# Mutations in a minibinder directed at the flavin prenyltransferase UbiX

A phenylalanine on one of the target's helices is the landmark of this site, with side chains from the binder's first and third helices gathered around it. The target is the flavin prenyltransferase UbiX from Eubacteriales, and the binder is a three-helix design of 67 residues. All structures and binding outcomes here are computed, and none is measured.

Target sequence: MTKRIIVGLTGASGSIYTLALIKALASLEWQIELVMTPTGEKVLAFETGAERKSFPENVNIHENTNLFSSLASGSYRTSGMVVIPCSMNTLGLMATGTGDHLLARAAQVTLKERRPLVVVPREMPYNIIHLENMLRLARAGATIMPASPGFYHHPQQIQDLVNHVVGRVLDQFGIEHALFERWSGV

Starting binder sequence: QEEALEAADDYEDGYDAFINFDVENGTIDDLIEIEENYQEAFDDFLELAEEDEGLWDDAIEYRRRRQ

Each round mutates the reference, meaning the best design so far, and is compared with it. Mutations carry forward only when the variant becomes the new reference.

1. Val23Gly + Trp56Phe is predicted to bind far worse than the starting design. Val23, in the loop after binder helix 1, touches target Phe151 and the stretch from Pro155 to Ile158, whereas glycine makes only a backbone hydrogen bond with Gln156. In binder helix 3, Phe56 meets target Lys42, Val43 and Phe46 as tryptophan does, but with a smaller ring. Both mutations remove nonpolar surface, and either could be responsible.

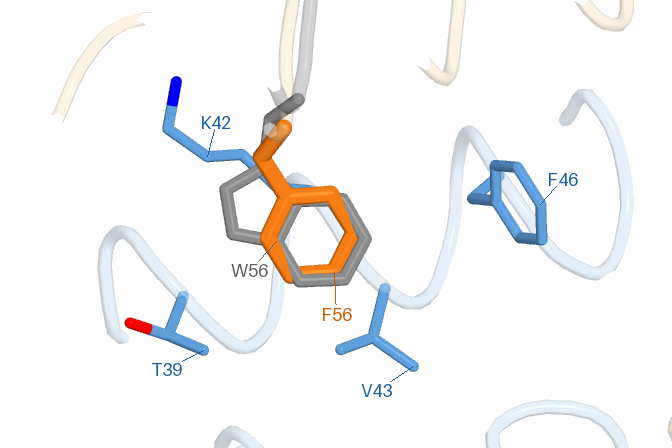
Trp56Phe beside target Thr39, Lys42, Val43 and Phe46, with the old side chain gray, the new one orange and target residues blue. These views use one predicted model apiece and draw its polar contacts as dashes; the discussion ignores those that don't recur across predictions.

2. Ile28Tyr raises predicted affinity and becomes the reference. Both side chains, early in helix 2, rest against target Phe151, so an aromatic partner may suit that ring better than a branched aliphatic one. Elsewhere, binder Gln39 shifts its hydrogen bond from target Arg122 to Glu123.

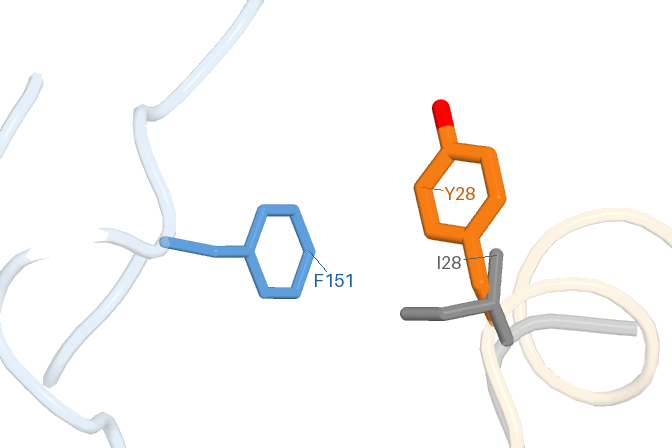
Ile28Tyr beside target Phe151.

3. Asp44Ala scores about level with the reference and is not kept. Neither residue at this helix 2 position has a lasting contact with the target, which probably explains the indifference. Binder Arg63 loses a hydrogen bond to the backbone of target Glu47 at no evident cost.

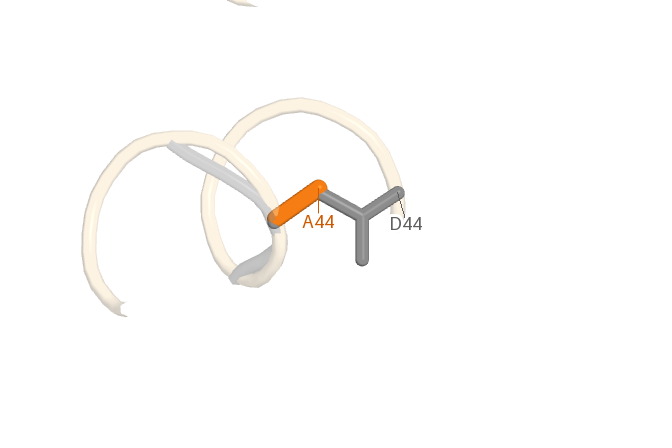
Asp44Ala, with no target residue near enough to draw.

4. With Tyr38Phe, predicted affinity is lower. The helix 2 tyrosine hydrogen bonds to target Glu47 and the backbone of Gly14. Phenylalanine still lies against target Ser13 and Arg122, but loses both bonds and its contact with Glu47. This polar patch appears to favor a ring that carries a hydroxyl.

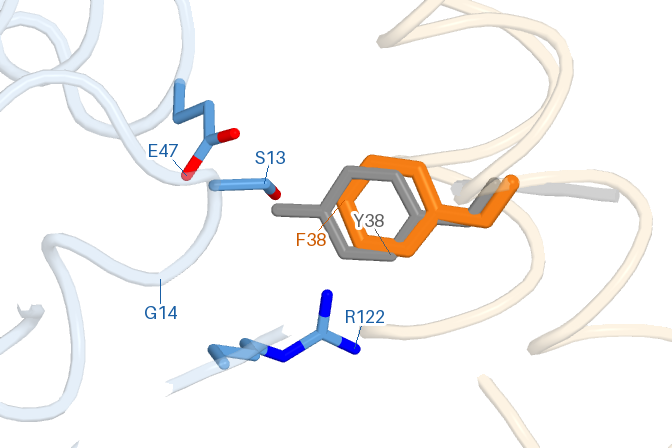
Tyr38Phe among target Ser13, Gly14, Glu47 and Arg122.

5. Tyr11Phe + Glu35Asp scores far below the reference. In binder helix 1, Phe11 stays against target Phe46 but gives up the tyrosine's packing and hydrogen bond with Glu47, a residue that binder Tyr38 also stops leaning on. In helix 2, the shorter Asp35 retains the salt bridge to target Arg122 and touches Met124. The losses around Glu47 are a plausible cause, although this round cannot separate the two mutations.

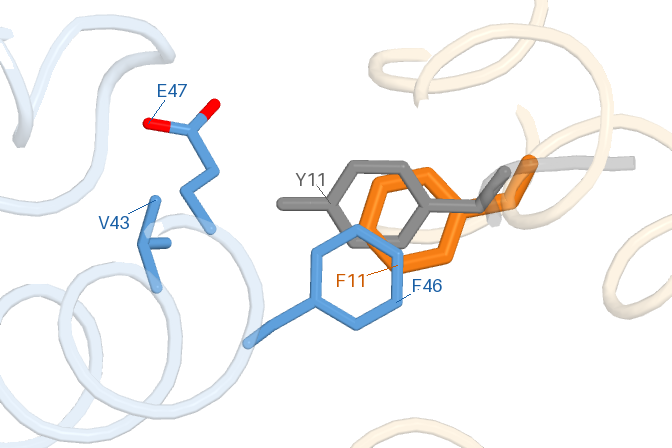
Tyr11Phe near target Val43, Phe46 and Glu47.

6. Trp56Asp + Arg63Val is predicted to bind far worse. In helix 3 of the reference, Trp56 covers target Lys42, Val43 and Phe46, while binder Arg63 lies along Phe46 and hydrogen bonds to the target backbone there and at Glu47. The variant cannot be placed reliably, so its contacts are unknown. A small acid on a largely nonpolar patch could be costly, as could a valine side chain that makes no hydrogen bonds.

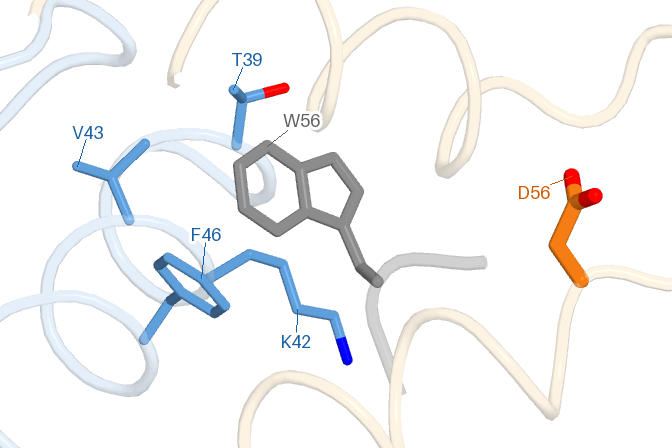
Trp56Asp, laid onto the earlier design's pose, with target Thr39, Lys42, Val43 and Phe46.

7. Predicted affinity falls steeply with Glu35Ile. The helix 2 glutamate forms a salt bridge with target Arg122, which isoleucine cannot do. Loss of that charge pairing is the likely reason, though the variant yields no dependable bound structure to inspect.

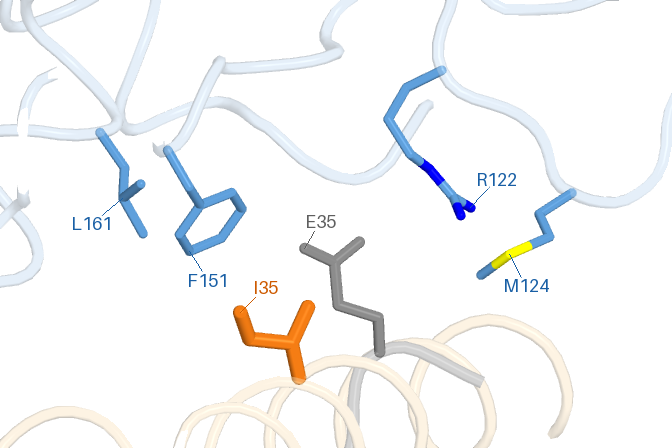
Glu35Ile with target Arg122, Met124, Phe151 and Leu161.

8. Glu24Asp scores below the reference. Either loop residue touches target Gln156 and shares a backbone hydrogen bond with it. Elsewhere, binder Tyr15 gains a bond to the backbone of target Glu47 as binder Arg63 loses one, and binder Gln39 and Arg64 gain contacts with target Arg122 and Glu51, respectively. These shifts do not clearly explain the decline.

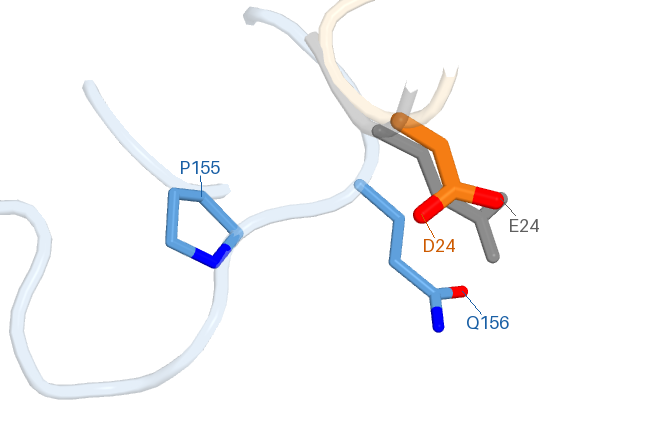
Glu24Asp next to target Pro155 and Gln156.

9. Glu12Leu is predicted to bind worse. The helix 1 glutamate only grazes target Phe46, and leucine settles against it, while binder Gln39 loses contact with target Met124. That loss, or the removal of a surface charge, may outweigh the added packing, but the cause is uncertain.

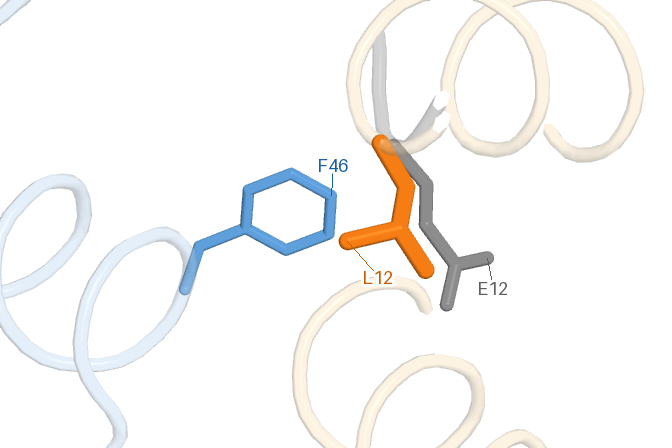
Glu12Leu beside target Phe46.

10. Phe18Trp + Phe21Trp scores above the reference, and both mutations carry forward. Each tryptophan keeps the contact with target Ile158, while Trp18 in helix 1 also reaches target Ile16 and Trp21 in the loop reaches target Gln157. Nearby, binder Asp22 meets Gln157 too, and binder Val23 and Tyr28 hydrogen bond to the target backbone at Gln156 and Pro155, respectively. Binder Ile19 lets go of target Ile16 and Ile158, and Val23 of target Pro155. The larger rings seem to seat this region better, though neither can be credited alone.

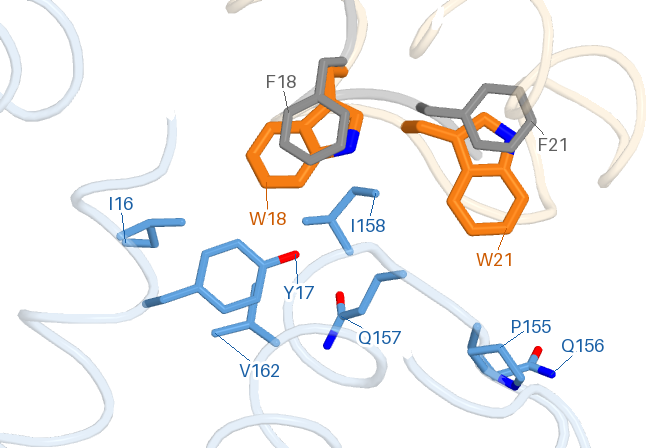
Phe18Trp + Phe21Trp with target Ile16, Tyr17, Pro155 to Ile158 and Val162.

11. For Tyr11His, predicted affinity is far lower. The helix 1 tyrosine lies against target Phe46 and Glu47 and hydrogen bonds to the latter, and no trustworthy placement emerges for the variant. Histidine may be too short to make that bond. This agrees with round 5, where phenylalanine also lacks the hydroxyl.

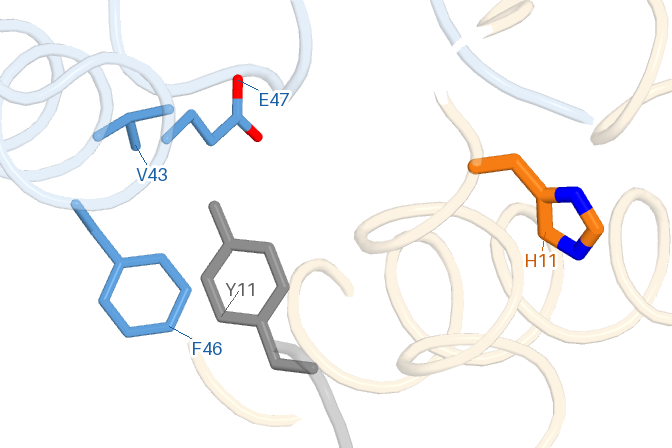
Tyr11His, laid onto the earlier design's pose, with target Val43, Phe46 and Glu47.

12. Gln39Met is predicted to bind better and becomes the reference. The helix 2 glutamine hydrogen bonds to target Arg122 and touches Met124. Methionine lies against both, which suggests that a flexible nonpolar chain suits the arginine's aliphatic stem and the nearby methionine. Binder Trp18 gains contact with target Arg122, and binder Ile19 regains target Ile16. Binder Tyr38 trades its bond to target Glu47 for one to Arg122, so its hydroxyl remains in use.

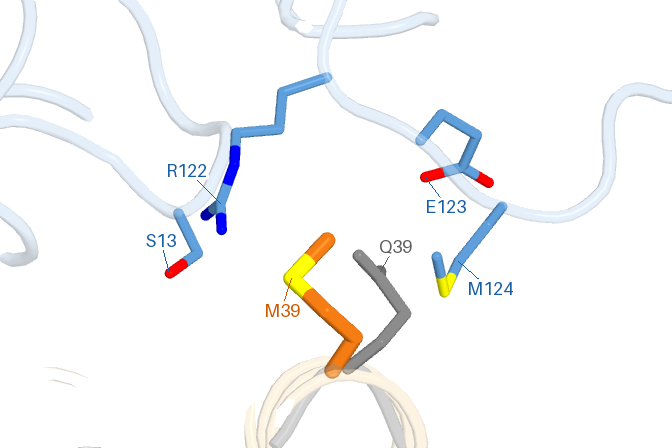
Gln39Met among target Ser13, Arg122, Glu123 and Met124.

13. Phe42Gln scores far below the reference. The helix 2 phenylalanine covers target Ala12, Ser13 and Val43, while glutamine keeps only Ser13 and bonds to its backbone. Binder Tyr38 swaps its bond to target Ser13 for bonds to Gly14 and Glu47, and binder Trp18 and Trp21 lose target Arg122 and Gln156, respectively. The new hydrogen bonds apparently cannot replace the ring's nonpolar burial.

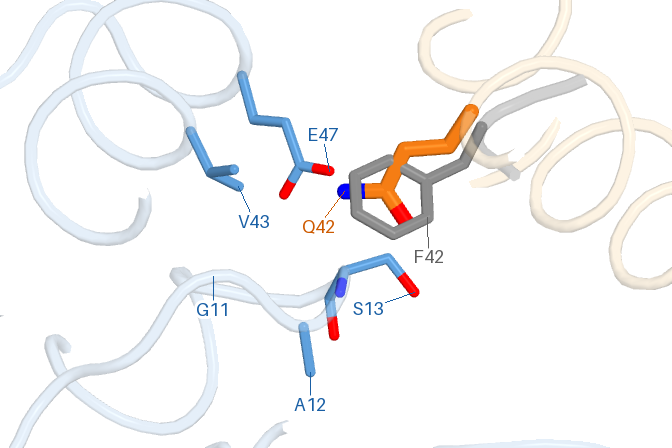
Phe42Gln with target Gly11, Ala12, Ser13, Val43 and Glu47.

14. Val23Asn is predicted to bind much worse. The loop valine touches target Gln156 and pairs with it backbone to backbone. Asparagine holds no persistent contact, and binder Trp21 also loses Gln156. Together with the glycine in round 1, this suggests that a branched nonpolar residue helps hold the loop against the target.

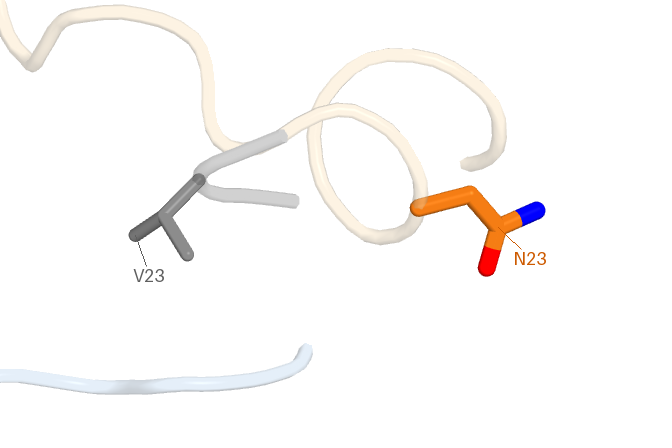
Val23Asn, with the old binder laid onto the new pose and no target residue near enough to draw.

15. Trp21Tyr + Ala59Phe gives far lower predicted affinity. In the reference, loop residue Trp21 spans target Gln156 to Ile158, and Ala59 in helix 3 sits against target Phe46. The variant's position on the target is unresolved. Tyrosine may cover less of the target loop, or phenylalanine may crowd Phe46, and the two effects cannot be told apart.

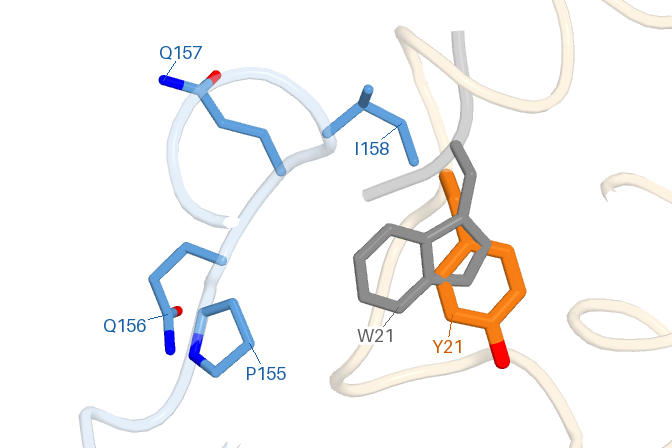
Trp21Tyr, laid onto the earlier design's pose, with target Pro155, Gln156, Gln157 and Ile158.

The best design is the reference from round 12, carrying Phe18Trp + Phe21Trp + Ile28Tyr + Gln39Met. It is predicted to bind far better than the starting design, and its interface is modelled with confidence.

Final binder sequence: QEEALEAADDYEDGYDAWINWDVENGTYDDLIEIEENYMEAFDDFLELAEEDEGLWDDAIEYRRRRQ

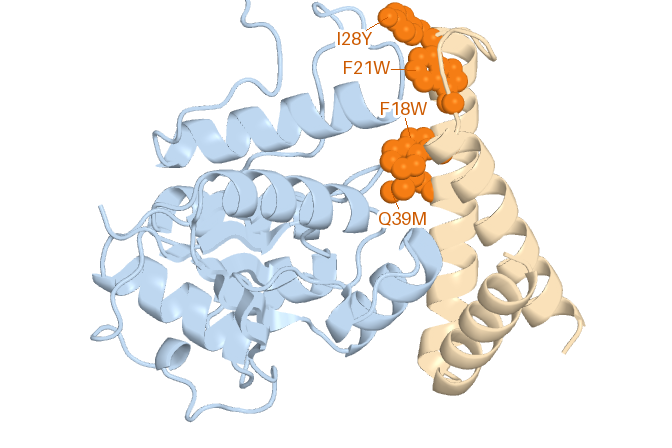
The final complex, with the target pale blue, the binder pale orange and the side chains that differ from the start as orange spheres.

Against this target, the predictions favor broad aromatic and nonpolar coverage. On the binder, that means tryptophans at 18 and 21, tested together, around target Ile158; tyrosine at 28 against target Phe151; methionine at 39 along target Arg122 and Met124; and phenylalanine at 42 over target Ala12, Ser13 and Val43. Valine at 23 appears to support the backbone pairing with target Gln156. Binder Trp56, Ala59 and Arg63 surround target Phe46 and seem worth keeping, although each is mutated only alongside another position.

The predictions also favor specific polar groups on the binder: tyrosine at 11 for target Glu47, tyrosine at 38 near target Ser13 and Arg122, and an acid at 35 for Arg122. They disfavor removing those groups, placing a polar amide at 23 or 42, shortening binder Glu24, or putting leucine at 12, where added nonpolar contact comes with lower predicted affinity.